# Side-chain swaps in a nanobody against a Carnobacterium LURP-one-related protein

Our target is a LURP-one-related/scramblase family protein from Carnobacterium, possibly a single domain of it: MSIGDKVHIYDHNEEEILSIEEKKIGFSPKYNIYQKGEKIAAVKQIKNLVAPDYEIEKVNWKIKGDVEEEDYEIKAGFNEIASFKKKWFSYGDSYVLDIKEEKDALLTLGIVIAIWGLQLD

Our starting design is this nanobody: DVQLQESGGGSVQAGGSLTLSCTASGLTRYIKHMGWYRQAPGKERELIATISRSGRAKYKDSVQGRFIITRDNTGDNTKSTVTLQMNRLKPEDTAVYYCNTKRGFLGGNTWGQGTRVTVSS

In silico complex, binder last:
Amino acid sequence: MSIGDKVHIYDHNEEEILSIEEKKIGFSPKYNIYQKGEKIAAVKQIKNLVAPDYEIEKVNWKIKGDVEEEDYEIKAGFNEIASFKKKWFSYGDSYVLDIKEEKDALLTLGIVIAIWGLQLD
Amino acid sequence: DVQLQESGGGSVQAGGSLTLSCTASGLTRYIKHMGWYRQAPGKERELIATISRSGRAKYKDSVQGRFIITRDNTGDNTKSTVTLQMNRLKPEDTAVYYCNTKRGFLGGNTWGQGTRVTVSS
């Protein structure tokens, strides 16, 4: 995926269930997350001296942890929504996205994809 | 769009040292992780060391303390070089060593051609 690209996710009937699209704004790079044409959230990157931070818009979820090292979680207040980790295995590494409740799965997937896109900028 | 050139292999007696080098060229600014895998005869390829863009290294337990991975991203991100300094080599380190680059969660992998290392008793 290059800068400015869109990611589209389809169900088994080839209907689009999610799209994640970069919004090119000079100060605040961000990705919008759409479900069936409706914007349901966005993720923006906030530059700072040490490392970028990431904010989720339109929902009150927070990203905690080390996004640069691909070891972070998504929380709503005290409740964990999901965690994303790069795990070491003897034959290689893999990524694990652990989503606590099914109802949060699509939005969480969109957020993780948006974060990945923002890291490519 | 990324090309890898590996060097530094060869034969050495047990207790010796070798340095492997891998230079990535092309669209290297998007490389998030670089690393080294190895494959001994009759065995599966295994991940032995990785290094993030920020320089954080991780190692397989059996090489921890003997191998040192470093990454040089100086310049304008048109070239990235990763090295693997291999010290106190043992016959069990005999393998073909492969350089690998990865663009993160959804990114693809690029593999080097492989560099043979032989450690004799």
């Amino acid at each position: 995926m290059s800068i400015g690209d869109k990611v589209h996710i389809y169900d088994h009937n080839e209907e689009e269930i999610l799209s994640i699209e970069e919004k090119k704004i000079g100060f605040s790079p961000k990705y919008n997350i759409y479900q069936k044409g409706e914007k349901i959230a966005a993720v923006k990157q906030i530059k700072n001296l040490v490392a970028p931070d990431y904010e989720i818009e339109k929902v009150n979820w927070k990203i905690k942890g080390d996004v640069e090292e691909e070891d972070y979680e998504i929380k709503a207040g005290f409740n964990e929504i999901a965690s994303f980790k790069k795990k070491w295995f003897s034959y290689g590494d893999s990524y694990v996205l652990d989503i606590k409740e099914e109802k949060d799965a699509l939005l969480t997937l969109g957020i993780v994809i948006a974060i990945w896109g923002l890291q490519l900028d | 769009d990324v090309q890898l050139q590996e060097s530094g292999g060869g034969s050495v007696q047990a207790g010796g040292s070798l340095t492997l080098s891998c230079t990535a060229s092309g669209l290297t600014r998007y490389i998030k992780h670089m690393g080294w895998y190895r494959q001994a005869p009759g065995k599966e390829r295994e991940l032995i060391a990785t290094i993030s863009r920020s320089g954080r290294a991780k190692y397989k337990d059996s090489v921890q303390g003997r191998f040192i991975i470093t990454r040089d991203n100086t310049g304008d991100n048109t070239k990235s070089t990763v090295t693997l300094q291999m010290n106190r080599l043992k016959p069990e380190d005999t393998a073909v060593y492969y350089c690998n680059t990865k663009r993160g969660f959804l990114g693809g992998n690029t593999w080097g051609q492989g560099t043979r290392v032989t450690v004799s008793s």

The site on the target combines helical residues V112, I113, W116 and L120, strand residues E70, F84, K86 and Y95, and loops bearing E68, E69, W88 and D93. The nanobody meets it with all three CDR loops and some framework. Numbering is sequential along each chain. Every structure and binding effect here is a model prediction, not an experimental finding.

## Trial 1: Y30L + S52K

With Y30L + S52K, the modelled interface deteriorates sharply, and the starting design remains the current lead. In CDR1, Y30 rests against target L120; in CDR2, S52 hydrogen-bonds to target E69. Lysine might seem a natural partner for glutamate, but it is much longer than serine. The variant cannot be placed reliably, and we cannot separate the swaps.

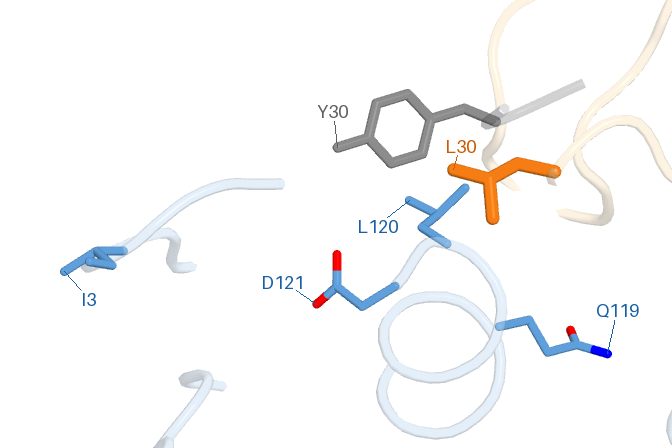
Y30L near target I3, Q119, L120 and D121, with the old side chain gray, the new one orange and target residues blue. Throughout, dashed lines are the polar contacts of just the one model drawn; the discussion ignores those that don't recur across predictions.

## Trial 2: Y59H

Y59H, in CDR2, leaves the prediction essentially level and is not kept. Tyrosine only grazes target W88, and histidine does the same, so the smaller ring has little to lose.

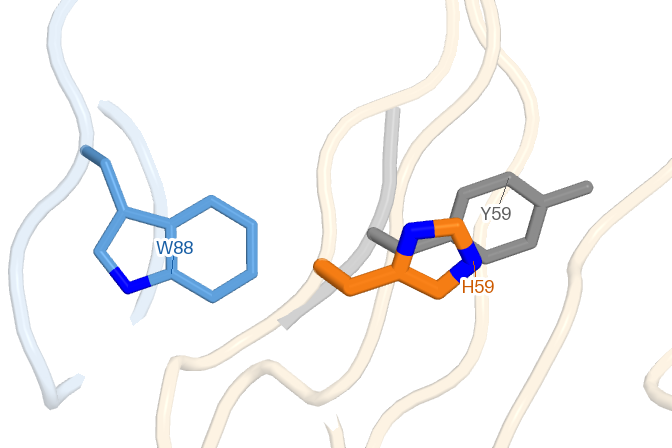
Y59H beside target W88.

## Trial 3: R56Y + F105I

R56Y + F105I scores below the current lead. R56 in CDR2 lies against target E69, while F105 in CDR3 nestles among target F84, Y95, V112 and W116. The pair removes a positive charge beside an acid and a ring from a hydrophobic patch. Either could matter, but no dependable pose emerges to tell us.

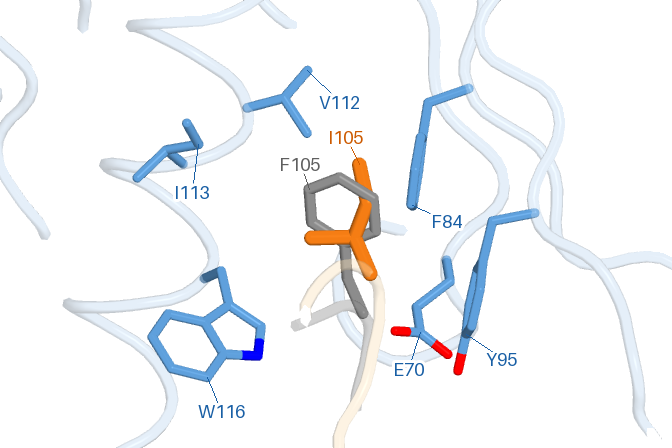
F105I among target F84, Y95, V112 and W116.

## Trial 4: H33F + G104K

H33F + G104K is predicted to impair binding severely. H33 in CDR1 hydrogen-bonds to target E70 and K86, which phenylalanine's side chain cannot do. G104 in CDR3 skims target E70, Y95 and W116, where lysine may lack room. Without a reliable pose, both explanations remain guesses.

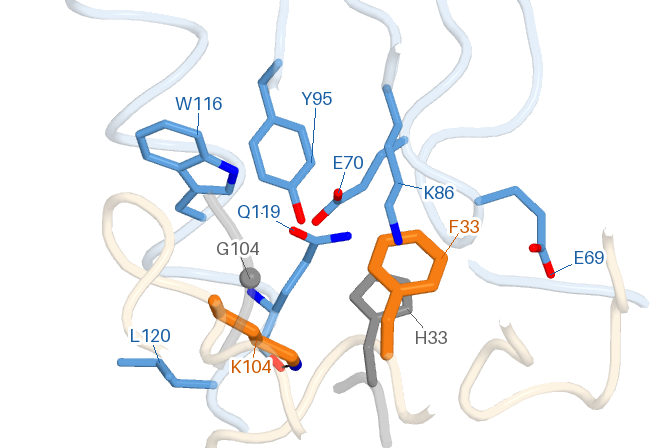
H33F and G104K near target E70, K86, Y95 and W116.

## Trial 5: Y30F + Y59F

The prediction hardly moves for Y30F + Y59F, so the current lead stands. F30 keeps the contact with target L120 and reaches D121, while F59 still brushes target W88. Neither hydroxyl seems necessary. Elsewhere, binder K102 trades its salt bridge to target D93 for packing against Y95.

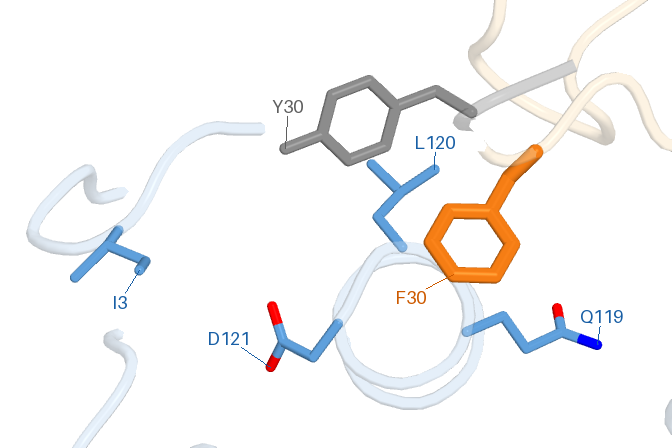
Y30F beside target L120 and D121.

## Trial 6: K102D + L106M

K102D + L106M, both in CDR3, comes out ahead in the prediction and becomes the current lead. Where lysine paired with target D93, aspartate forms a salt bridge with target K86 and a hydrogen bond to Y95, although the like charges of E70 and D93 are close. M106 keeps leucine's contact with target W116 but loses I113.

The pose also shifts: binder H33 exchanges its hydrogen bond to target E70 for one to E69, and packs against W88 instead of K86. The gain belongs to the pair, perhaps helped by this rearrangement.

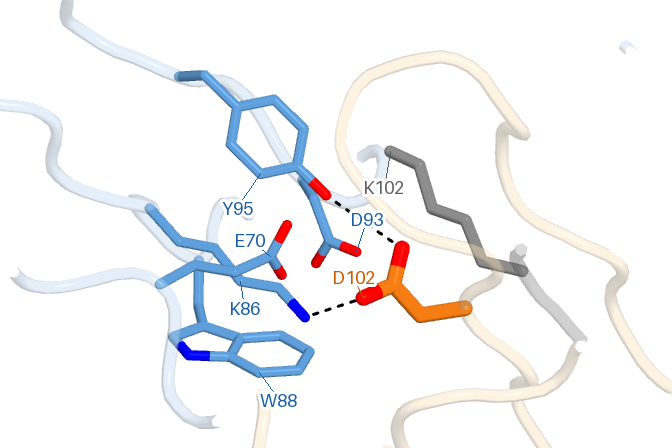
K102D among target E70, K86, D93 and Y95.

## Trial 7: Y30H

Y30H scores about level with the current lead and is set aside. Histidine leans on target L120 as tyrosine does, suggesting that several kinds of ring will serve. A hydrogen bond from binder N109 to target D93 disappears without evident cost.

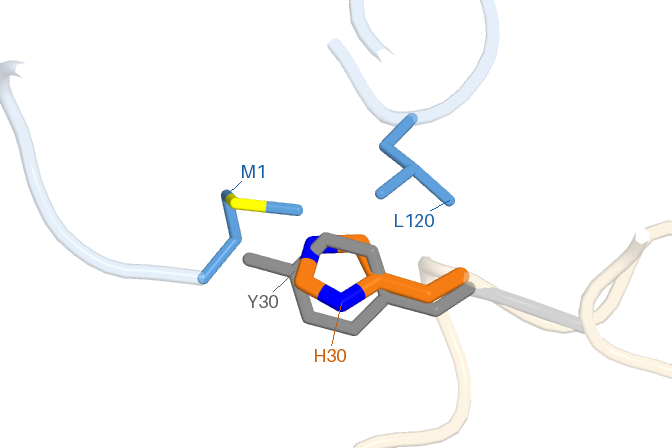
Y30H with target M1 and L120.

## Trial 8: R53E + D102H

R53E + D102H falls far behind in the prediction. R53 in CDR2 is only just in contact with target E68, but reversing its charge could bring repulsion. Histidine at 102 gives up the charge that paired with target K86. No trustworthy pose is found, leaving each swap's share unknown.

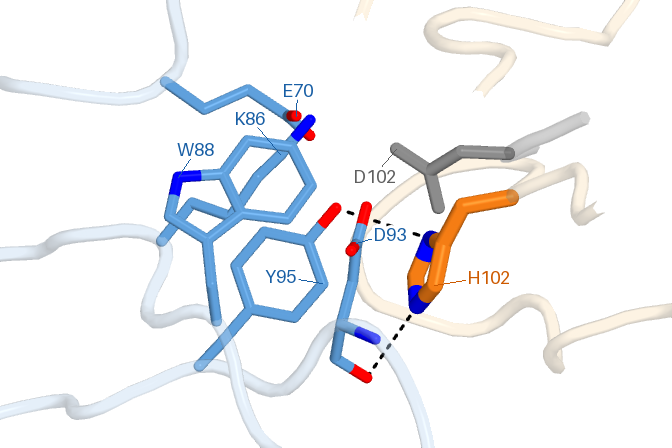
D102H near target E70, K86, D93 and Y95.

## Trial 9: K32L

The modelled interface improves with K32L, in CDR1, and we carry it forward. Lysine originally formed a salt bridge with target E68, but in the current lead it merely rests on target Q119. Leucine packs against both Q119 and L120, plausibly suiting this helical surface better than an unpaired charge does.

Other contacts appear too: binder R53 hydrogen-bonds to the backbone of target Q119, F105 reaches target L109, and M106 meets target I113. Here we can credit a single swap.

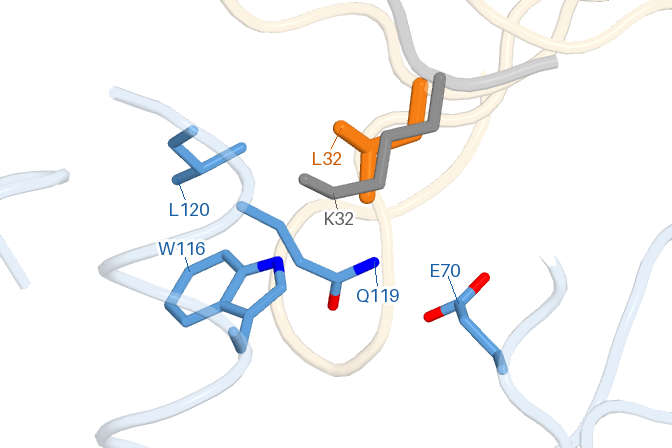
K32L beside target W116, Q119 and L120.

## Trial 10: L32R + T50I

L32R + T50I is predicted to impair binding. Arginine hydrogen-bonds to target Q119 and the backbone of W116, but loses leucine's packing on L120. In CDR2, I50 contacts target W88 just as threonine did. Binder F105 gains backbone hydrogen bonds while losing target I113, so new hydrogen bonds do not guarantee progress. A preference for leucine at 32 fits the previous trial, although T50I may contribute.

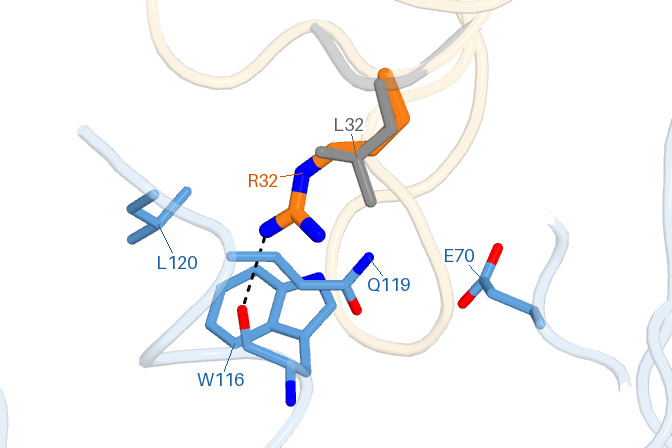
L32R beside target W116, Q119 and L120.

## Trial 11: S52Q + F105L

S52Q + F105L scores far below the current lead. Serine now hydrogen-bonds to target E68; the longer glutamine still touches E68 but bonds to E69. Leucine at 105 retains much of the hydrophobic patch, losing target Y95 and L109.

Hydrogen bonds from binder H33, R53 and S54 also vanish. Glutamine may be disturbing its neighbours, though the swaps are not tested apart.

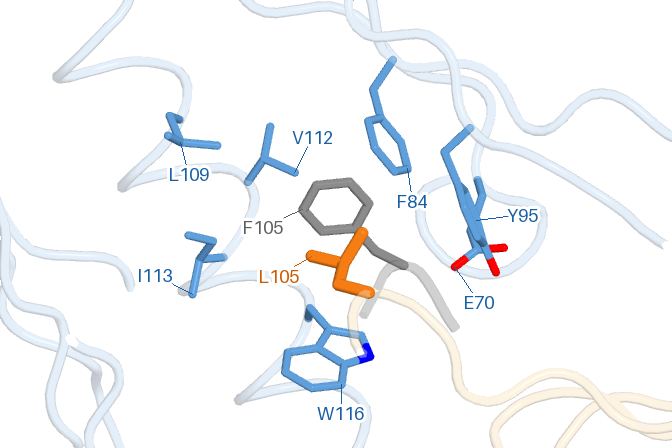
F105L among target F84, Y95, L109 and W116.

## Trial 12: Y30F + F105V

Y30F + F105V makes no appreciable difference to predicted binding and is not adopted. F30 is only lightly in touch with target L120 and D121. V105 retains target F84, Y95 and W116 but gives up L109, V112 and I113, while binder L32 and H33 gain contacts with target E70. Evidently position 105 can shrink, which casts more suspicion on S52Q in the previous trial.

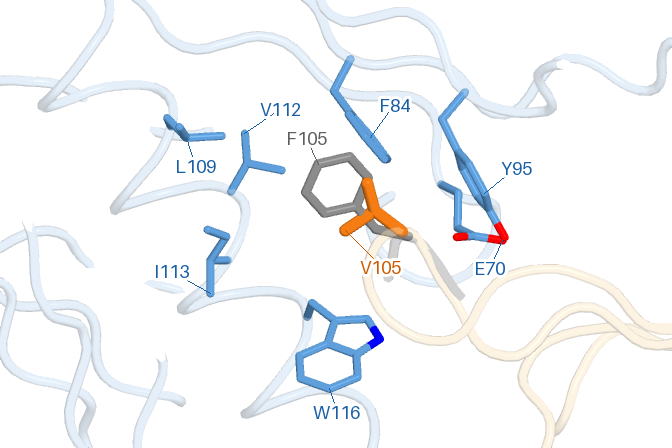
F105V among target F84, Y95, V112 and W116.

## Trial 13: D102Y + N109R

D102Y + N109R, both in CDR3, is predicted to improve binding and becomes the current lead. Tyrosine surrenders aspartate's salt bridge to target K86, but packs against E70, K86 and W88 and hydrogen-bonds to E70 and Y95. It also removes a negative charge from between target acids.

Binder N109 was at the fringe of target G92 and D93; arginine forms a salt bridge with D93, despite the nearby positive K86. Framework residues E44 and L47 gain target Y91 and F89 respectively, though a few other contacts lapse. Both swaps make chemical sense, and neither can take sole credit.

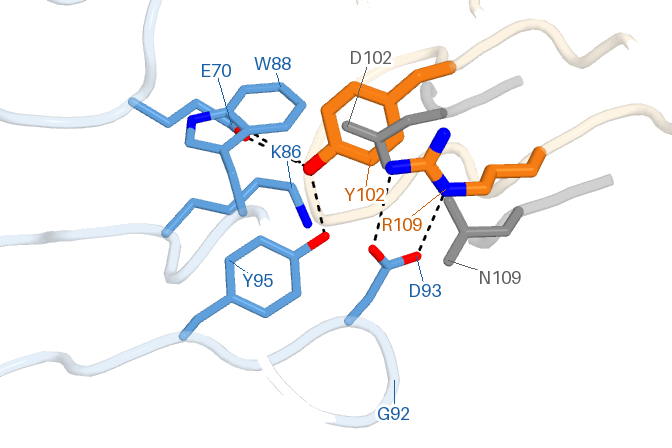
D102Y and N109R with target E70, K86, W88, D93 and Y95.

## Trial 14: Y59H + F105I

With Y59H + F105I, the modelled interface holds about steady, and the current lead stays. Either ring at 59 just brushes target F89. Isoleucine keeps target F84, Y95 and W116, losing V112, I113 and the backbone hydrogen bond to E70. This tolerance points toward R56Y as the problem in trial 3, although the surrounding design has changed.

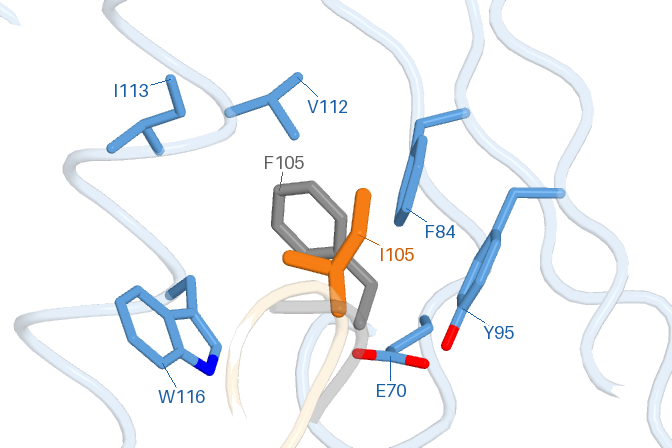
F105I with target E70, F84, Y95 and W116.

## Trial 15: K58R + M106L

K58R + M106L roughly ties the current lead in the prediction and is not retained. In CDR2, arginine reproduces lysine's salt bridge to target E69 and its packing on W88 and F89. Leucine, like methionine, covers target I113 and W116. Similar chemistry preserves the same contacts.

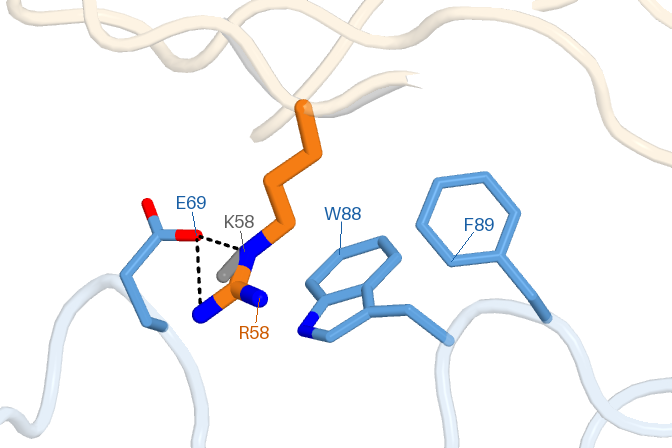
K58R beside target E69, W88 and F89.

## Trial 16: Y59I

The modelled interface deteriorates with Y59I. Tyrosine's contact with target F89 is marginal, and isoleucine makes no lasting contact. The larger changes are indirect: binder H33 and T50 lose target W88, and L47 loses F89, although E44 gains a hydrogen bond to target S90. Since histidine and phenylalanine are tolerated, a ring at 59 may help support the nanobody's binding surface.

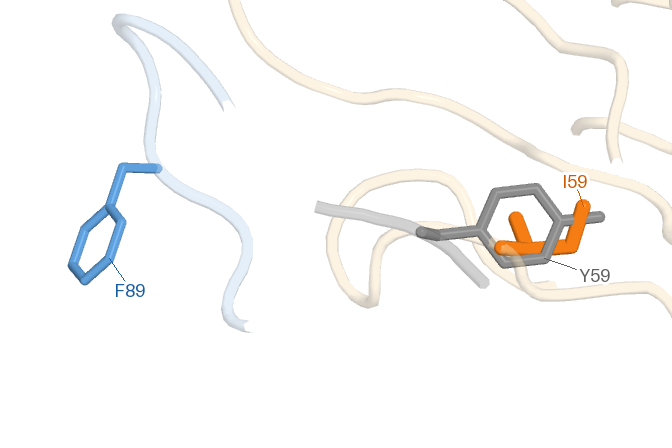
Y59I near target F89.

## Trial 17: S52N + G104V

S52N + G104V comes out far behind in the prediction. S52 fits against target E68 with a hydrogen bond, and G104 lies close to target E70, Y95 and W116. Both swaps add bulk, and valine also restricts the backbone. Crowding would fit the earlier trials at these positions, but the variant has no reliable pose to confirm it.

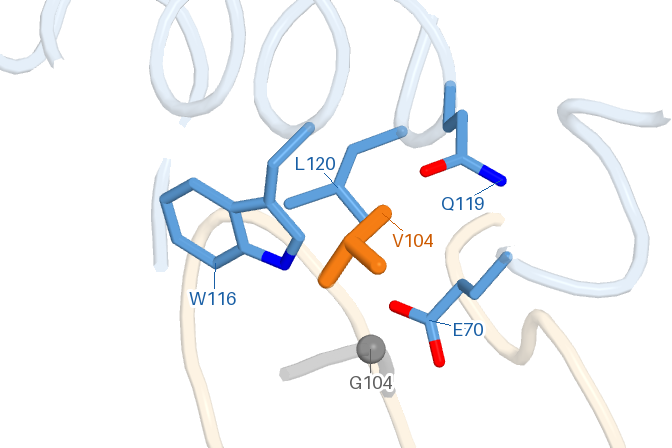
G104V laid onto the earlier design's pose, near target E70, W116, Q119 and L120.

## Trial 18: H33N + Y102V

H33N + Y102V is predicted to impair binding greatly. H33 hydrogen-bonds to target E69 and packs on W88; asparagine remains polar but lacks the ring. Valine offers neither tyrosine's hydroxyl nor its reach across target E70, K86 and W88. The pose becomes uncertain, and either loss could be responsible.

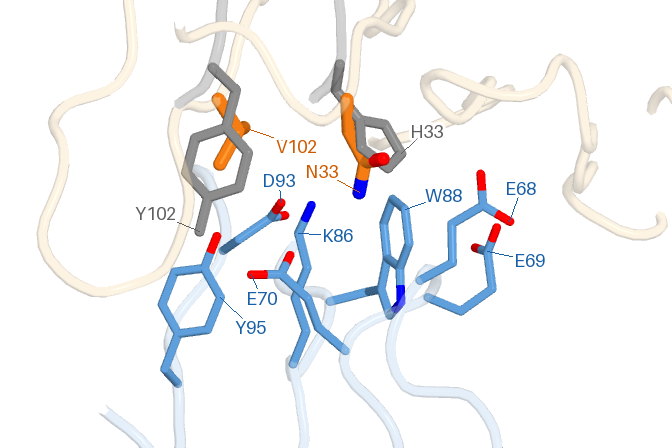
H33N and Y102V near target E69, E70, K86, W88 and Y95.

## What this target asks of a binder

The best design overall comes from trial 13 and carries K32L + K102Y + L106M + N109R relative to the start. It scores far above the starting design, with a confidently predicted interface: DVQLQESGGGSVQAGGSLTLSCTASGLTRYILHMGWYRQAPGKERELIATISRSGRAKYKDSVQGRFIITRDNTGDNTKSTVTLQMNRLKPEDTAVYYCNTYRGFMGGRTWGQGTRVTVSS

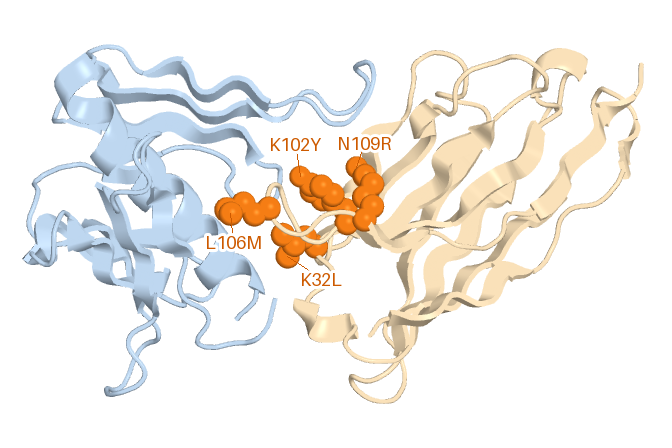
The final complex, with the target pale blue, the binder pale orange and side chains that differ from the start as orange spheres.

Along the target's helical surface and adjoining strands, the predictions favor hydrophobic packing: binder L32 against target Q119 and L120, methionine or leucine at 106 against I113 and W116, and phenylalanine, isoleucine or valine at 105 against F84, Y95 and W116. Several rings serve at binder position 30.

Around the target's charged residues, they favor binder Y102 together with R109, combining packing and hydrogen bonds with a salt bridge to D93. The target's acidic D66, E68 and E69 are met by binder H33, S52, S54, R56 and a positive side chain at 58. A ring at binder position 59 seems to help maintain neighbouring contacts with target W88 and F89.

The predictions argue against isoleucine at binder position 59 and a positive charge at 32. They also discourage enlarging S52 or G104, replacing H33 or Y102, and removing the positive charge at 53 or 56, though those warnings all rest on paired swaps.